Interviewer: What chemical problem does this site pose for a binder?

Designer: It has to cover hydrophobic side chains on a largely helical surface while accommodating the charged residues around them. The target is a helix-turn-helix conjugative transposon-like domain-containing protein from Bacillaceae. All structures and binding outcomes here are computed, so experiments might show something different.

Interviewer: The target sequence is: MTTLYKLIERVKKDDEKAVEELLQRLSPKVKSAAQAACASEREDIKQELNVKIVQAAKKFSFEYTPGFWETVLKEGQQKQ

The starting design, a 71-residue minibinder, is: STPRERAIMQFIRIAREAALGARLSSAMKIRLFNLLIEIIELFMESKGGPLTDAEKRILDEARASFRRLVQ

Here is the predicted structure of the unmutated complex.
Amino acid sequence: MTTLYKLIERVKKDDEKAVEELLQRLSPKVKSAAQAACASEREDIKQELNVKIVQAAKKFSFEYTPGFWETVLKEGQQKQ
Amino acid sequence: STPRERAIMQFIRIAREAALGARLSSAMKIRLFNLLIEIIELFMESKGGPLTDAEKRILDEARASFRRLVQ
């Protein structure tokens, strides 16, 4: 079993097995969240949740963590 | 703020954008956002160990703020 950190690093590289594993780990929580919707919408809502989870996970990057030299080197738009 | 706290704040901004942009009701956007926050917690803990009280407070405030935003 791989750590969530390492799993997300692979997701950022579009590793299809990592995406599948991430969504499988979150499947009970996604299912629970979608149960608030009516039965006819649940599968569409689960799919939307999964899409947004993967999209967000791909953007989680420590290269945007405010470190002095990384911020200074990357342009003014990445201000502290 | 520490570098880890700043990373958390950036991940919160990413989670807000994802949840607000979703084709979901406000109630379901809140559920999606809370799921994304939970992922952030697990992600940060898997890399750098247990969250500090300050980090937990940032995440708790993010949850509350998002609820106010979409209600």

Is Ile14 to Tyr, in the binder's first helix, predicted to give a better binder?

Designer: No, it is predicted to be comparable. Tyrosine keeps isoleucine's contacts with target Lys59 and Phe60 but loses Ala56, while binder Glu17 gains a salt bridge to Lys59. Gains and losses may cancel, and the starting design remains the baseline.

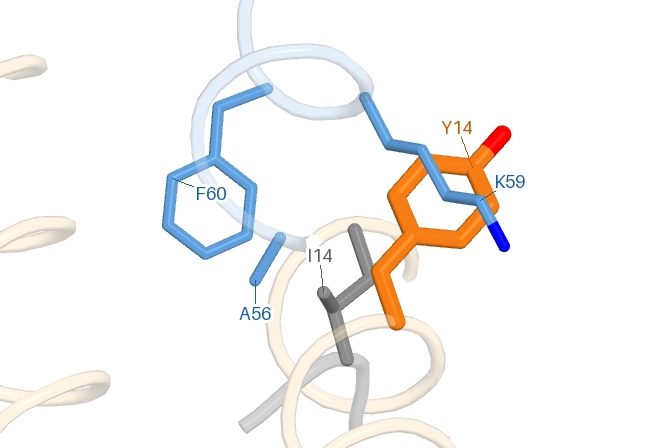
Ile14 to Tyr, with the old side chain gray, the new one orange, and target Ala56, Lys59 and Phe60 blue. Dashes in these pictures mark polar contacts in a single prediction; the text counts only contacts that most of the models share.

Interviewer: Is Leu32 to Val, in the second helix, an improvement?

Designer: No, it's a predicted step backward. Leucine reaches target Leu49 and Lys52, whereas valine reaches only Leu49, and binder Ala22 loses Lys52 too. Valine is probably too short.

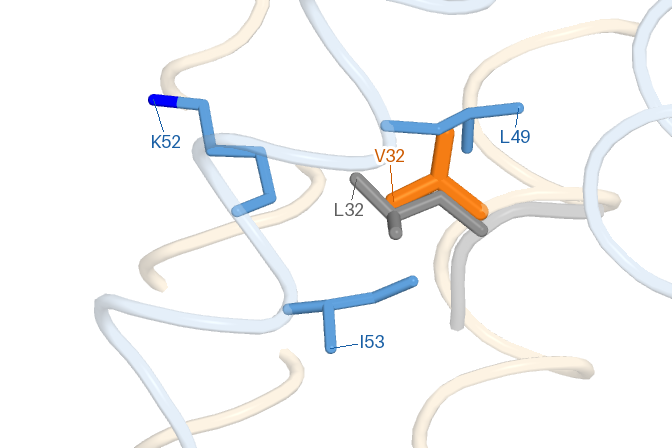
Leu32 to Val, beside target Leu49, Lys52 and Ile53.

Interviewer: True or false: Leu35 to Ile with Ser46 to Glu, both in the second helix, would outperform the baseline.

Designer: True, the pair is predicted to outperform it, and both carry forward. Binder residue 35 stays against target Lys29 and trades Val30 for Ile53. Glu46 keeps serine's hydrogen bond to the backbone of target Tyr5, adds one to that of Leu4, and rests against Thr3 and Leu4. This design alone can't apportion the credit.

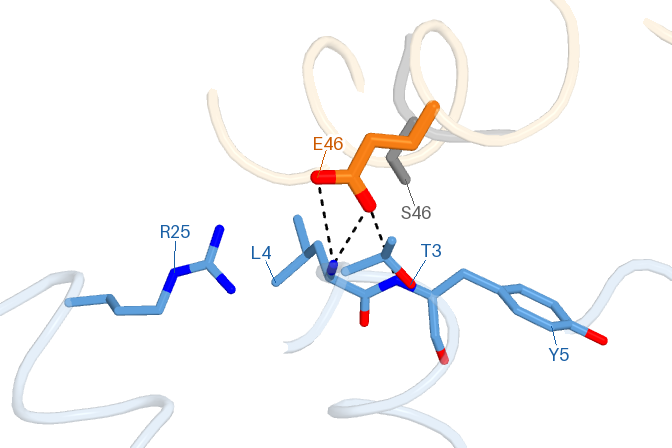
Ser46 to Glu, beside target Thr3, Leu4, Tyr5 and Arg25.

Interviewer: Is returning Glu46 to Ser predicted to give a better binder?

Designer: No, the prediction is comparable. Serine retains only the hydrogen bond to the target's Tyr5 backbone. Since that seems sufficient, Ile35 probably supplies much of the previous gain. The baseline keeps Glu46.

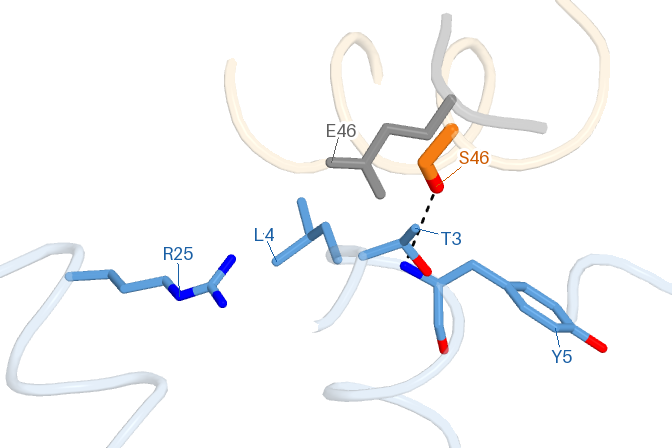
Glu46 to Ser, beside target Thr3, Leu4, Tyr5 and Arg25.

Interviewer: Is Gln10 to Ile in the first helix, with Ile40 to Met in the second, an improvement?

Designer: No, predicted binding slips. Ile10 keeps glutamine's contact with target Trp69 and adds Tyr64, but Met40 only grazes target Phe60, which Ile40 sits against. That looser fit may be the cost, though neither substitution is isolated.

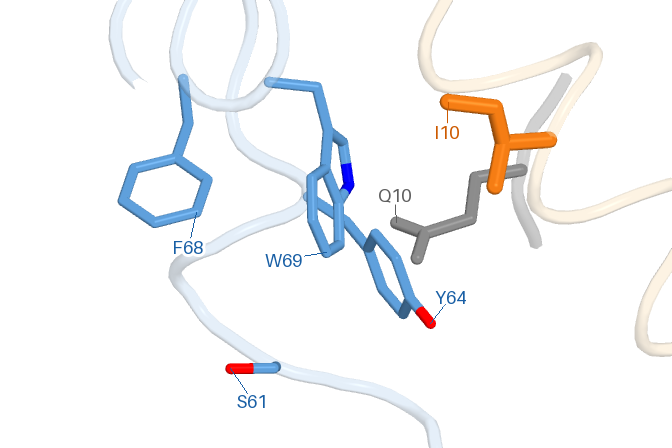
Gln10 to Ile, with target Ser61, Tyr64, Phe68 and Trp69.

Interviewer: True or false: Glu46 to Gly would outperform the baseline.

Designer: False, it is expected to underperform. Glycine loses the hydrogen bonds to the target's Leu4 and Tyr5 backbone and hardly meets Tyr5. As serine is tolerated, the position seems to need a side chain that can bond to that backbone.

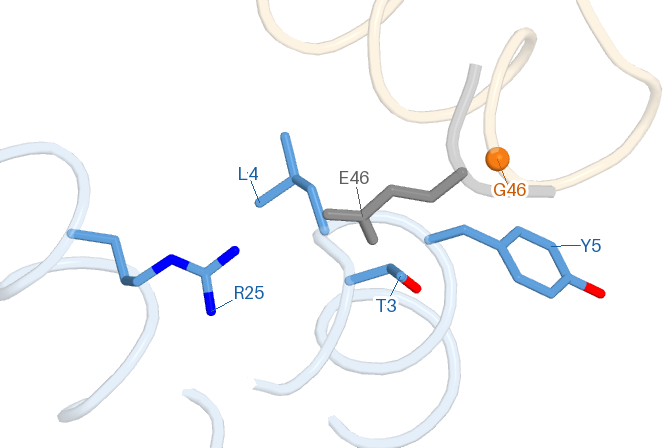
Glu46 to Gly, with target Thr3, Leu4, Tyr5 and Arg25.

Interviewer: Is Leu42 to Glu, in the second helix, predicted to bind better?

Designer: Yes, it is predicted better and joins the baseline. Glutamate preserves the contact with target Leu4, and both it and binder Glu46 form salt bridges to target Arg25. A bulky hydrophobic residue may be a poorer match for this charged edge.

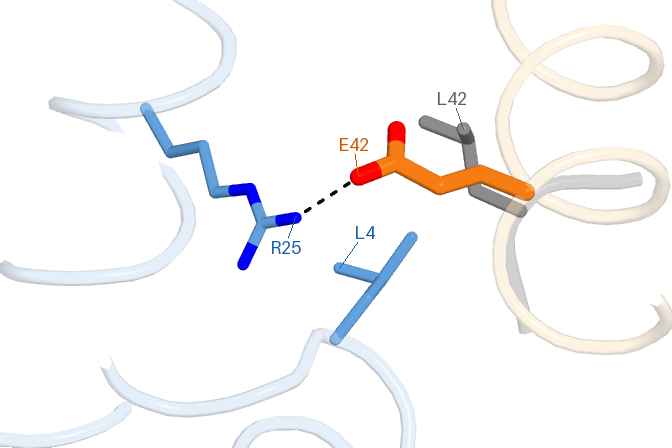
Leu42 to Glu, beside target Leu4 and Arg25.

Interviewer: Does Ile40 to Val improve on that?

Designer: No, it's on par in the predictions, so Ile40 stays. The smaller branched side chain still meets target Phe60, which may be enough. The salt bridge from binder Glu46 to target Arg25 disappears without evident cost.

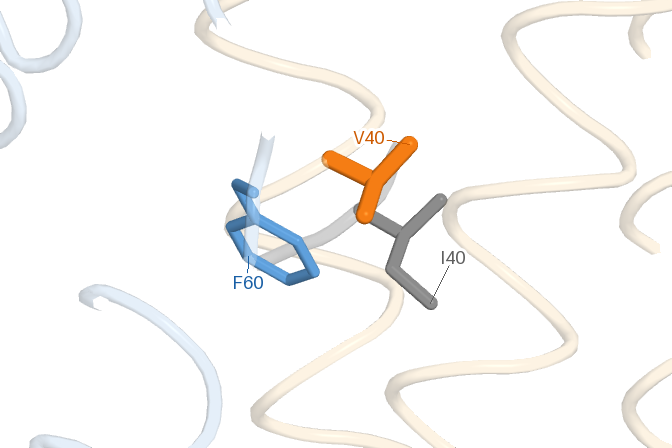
Ile40 to Val, beside target Phe60.

Interviewer: True or false: Phe11 to Leu in the first helix, with Glu42 to Asp, would beat the baseline.

Designer: False, the two are predicted to tie. Leu11 keeps target Phe60 but loses Ser61. Asp42 still touches target Leu4, but neither it nor binder Glu46 pairs with Arg25. Unless the substitutions offset each other, those salt bridges look dispensable.

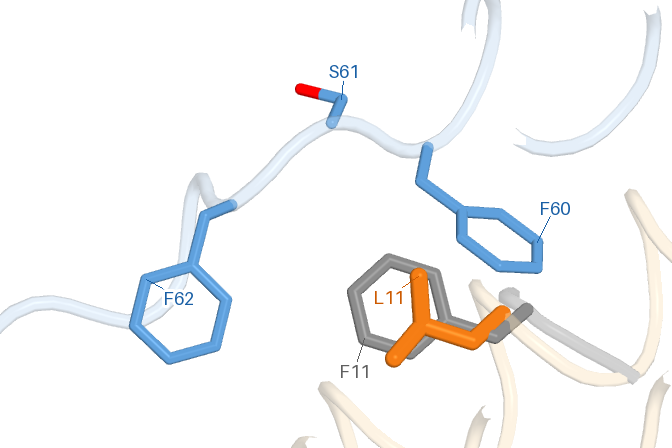
Phe11 to Leu, with target Phe60, Ser61 and Phe62.

Interviewer: Is Phe11 to Ile, on its own, predicted to be better?

Designer: No, it is predicted comparable, and the baseline stands. Isoleucine also holds target Phe60 and gives up Ser61, suggesting that an aromatic ring isn't required here.

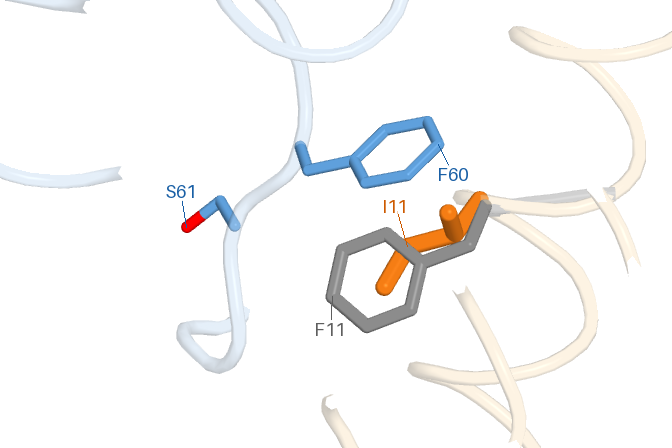
Phe11 to Ile, with the old binder laid onto the new pose, beside target Phe60 and Ser61.

Interviewer: Is Met28 to Ala, in the second helix, with Glu42 to Ala an improvement?

Designer: No, it's a computed step backward. Methionine spans target Ala33, Ile45 and Leu49, while alanine just brushes Leu49. Ala42 keeps target Leu4, but the bridges to Arg25 go. The aspartate design loses those and ties, so I suspect the missing methionine, without being able to separate the two.

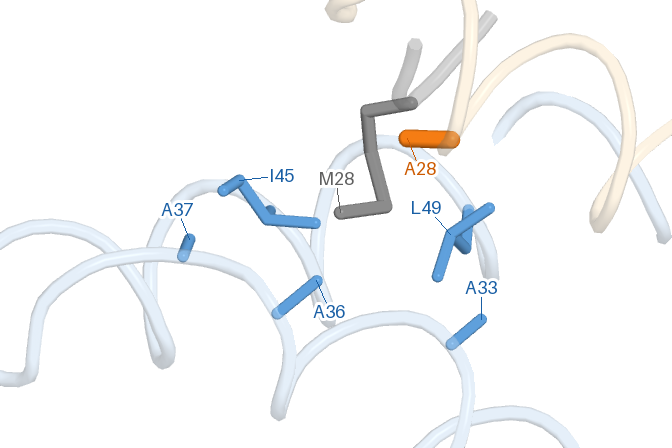
Met28 to Ala, with target Ala33, Ala36, Ala37, Ile45 and Leu49.

Interviewer: True or false: Ala22 to Leu in the loop, with Ile39 to Ser in the second helix, would outperform the baseline.

Designer: False, it is predicted to underperform by a wide margin. Leu22 adds target Leu49 to alanine's Glu48 and Lys52, but binder Arg23 loses its backbone hydrogen bond to Glu48. Ser39 gives up isoleucine's contact with target Leu4 and scarcely reaches Leu26. A disturbed loop, lost hydrophobic packing or both could be responsible.

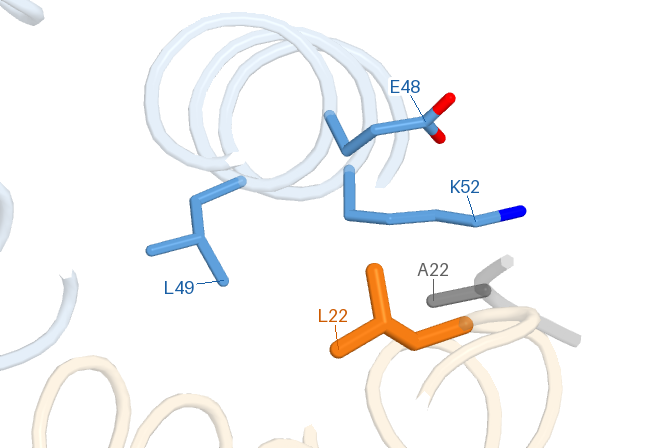
Ala22 to Leu, beside target Glu48, Leu49 and Lys52.

Interviewer: Is Leu24 to Tyr, in the same loop, predicted to bind better?

Designer: No, it is predicted far worse. Leucine lies against target Ile45 and Glu48. Tyrosine exchanges Ile45 for Leu49, and the backbone bond from binder Arg23 to Glu48 is lost again. The larger ring may push the loop out of position.

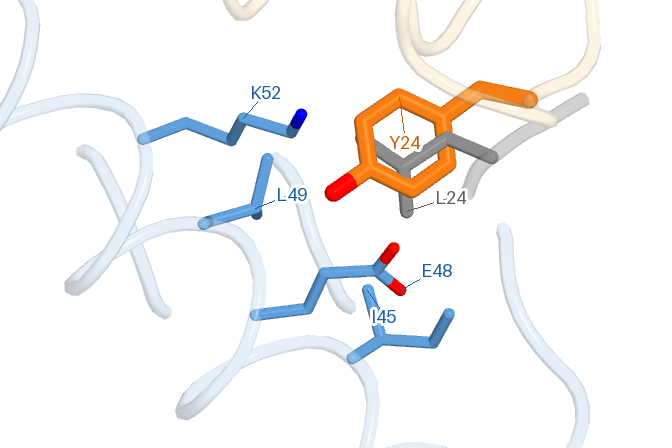
Leu24 to Tyr, with target Ile45, Glu48, Leu49 and Lys52.

Interviewer: Is Glu46 to Tyr an improvement?

Designer: No, modelled binding falls. Tyrosine touches target Thr3 and Tyr5 but loses the backbone hydrogen bonds and the bridge to Arg25. Serine does without that bridge, so the hydrogen bonding probably matters more.

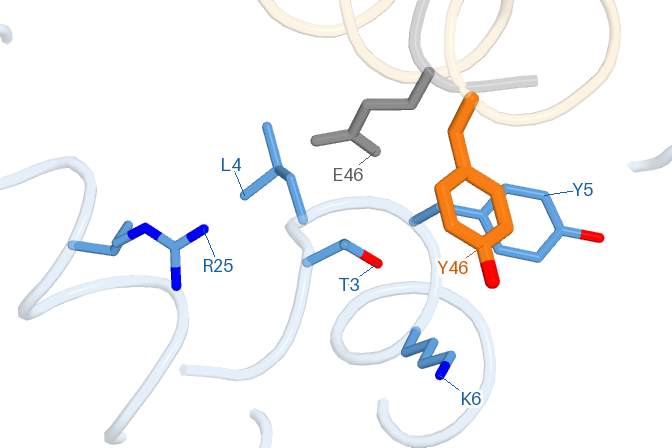
Glu46 to Tyr, with target Thr3, Leu4, Tyr5 and Arg25.

Interviewer: True or false: Leu36 to Ala, in the middle of the second helix, would beat the baseline.

Designer: False, it is expected to fall far short. Leucine covers target Ile53 and Ala56, whereas alanine makes no lasting contact. That likely leaves a gap in the hydrophobic centre of the interface.

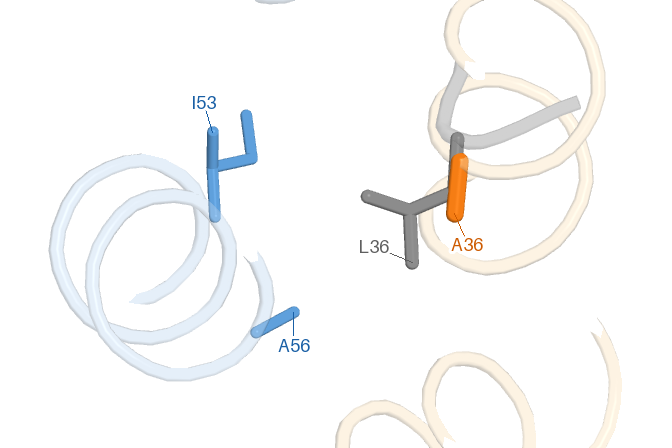
Leu36 to Ala, with target Ile53 and Ala56.

Interviewer: Is Arg6 to Ser, early in the first helix, predicted to be better?

Designer: No, it is predicted about equal, so Arg6 stays. Neither side chain engages the target consistently in this comparison, which may explain the indifference.

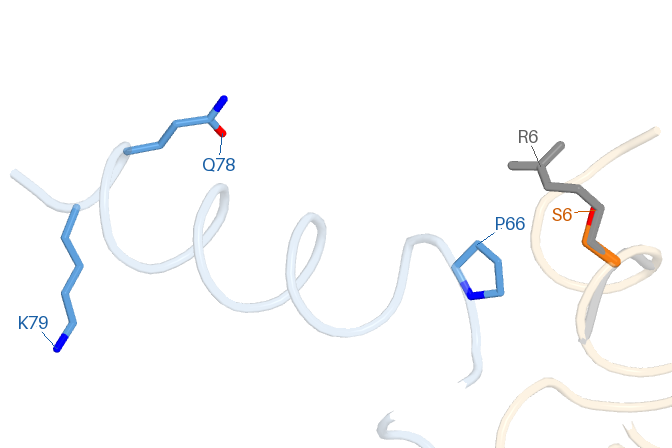
Arg6 to Ser, with target Pro66, Gln78 and Lys79.

Interviewer: Is Phe11 to Asn an improvement?

Designer: Yes, it's a predicted improvement and becomes the baseline. Asparagine stays against target Phe60 and replaces simple contact with Ser61 by a hydrogen bond to its backbone. Binder Arg6 now meets target Tyr64, and binder Ala7 meets Glu63 and Tyr64. That bond, unavailable to the side chains of phenylalanine, leucine or isoleucine, may settle the target's loop against the helix.

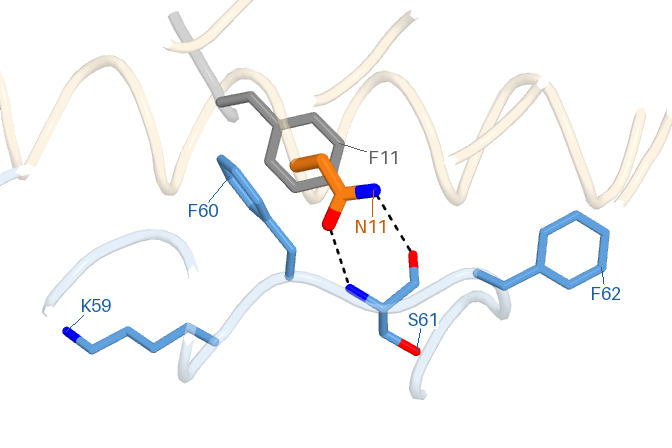
Phe11 to Asn, with target Lys59, Phe60, Ser61 and Phe62.

Interviewer: True or false: Gln10 to Arg with Glu42 to Ala would outperform that baseline.

Designer: False, they tie in the predictions, so neither is kept. Gln10 touches target Tyr64 and bonds to the Thr65 backbone, while arginine bonds to the Glu63 backbone instead. Ala42 loses the bridge to target Arg25 and most contact with Leu4. The contacts don't explain why this costs nothing.

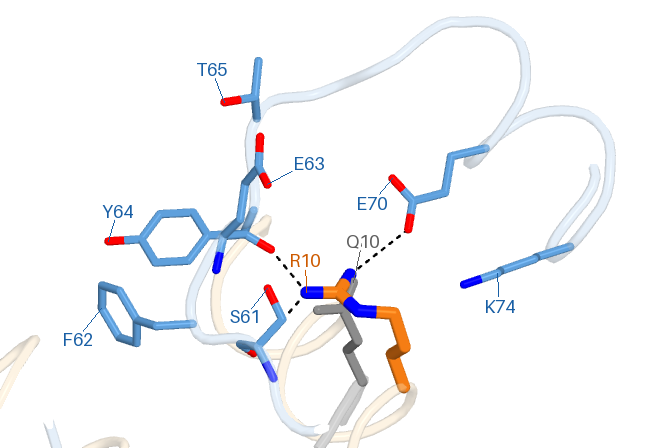
Gln10 to Arg, with target residues including Glu63, Tyr64 and Thr65.

Interviewer: Which design is best overall?

Designer: The one combining Phe11 to Asn, Leu35 to Ile, Leu42 to Glu and Ser46 to Glu. It is predicted to bind far better than the start, with a confidently modelled interface.

Its sequence is: STPRERAIMQNIRIAREAALGARLSSAMKIRLFNILIEIIEEFMEEKGGPLTDAEKRILDEARASFRRLVQ

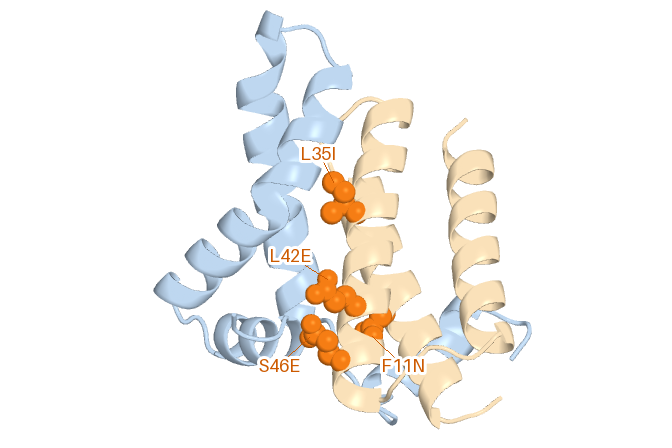
The final complex, with the target pale blue, the binder pale orange, and side chains that differ from the start as orange spheres.

Interviewer: What does this target want from a binder?

Designer: The predictions favor substantial hydrophobic side chains along the binder's second helix, especially Leu36 against target Ile53 and Ala56, and Leu32 against target Leu49 and Lys52. Binder Ile35 probably helps, while support for Met28 and Ile39 comes only from paired substitutions. In the binder's loop they favor Leu24, with the Arg23 backbone bonded to target Glu48.

At the edges, they favor polar side chains that reach the target's backbone: asparagine at binder position 11 for Ser61, and glutamate or serine at 46 for Tyr5. Glutamate is preferred to leucine at binder position 42, near target Arg25, although its salt bridge doesn't appear essential. Binder positions 6, 14 and 40 tolerate some change. The predictions argue against shortening the central leucines, putting tyrosine at 24, or giving up the hydrogen bonding at 46.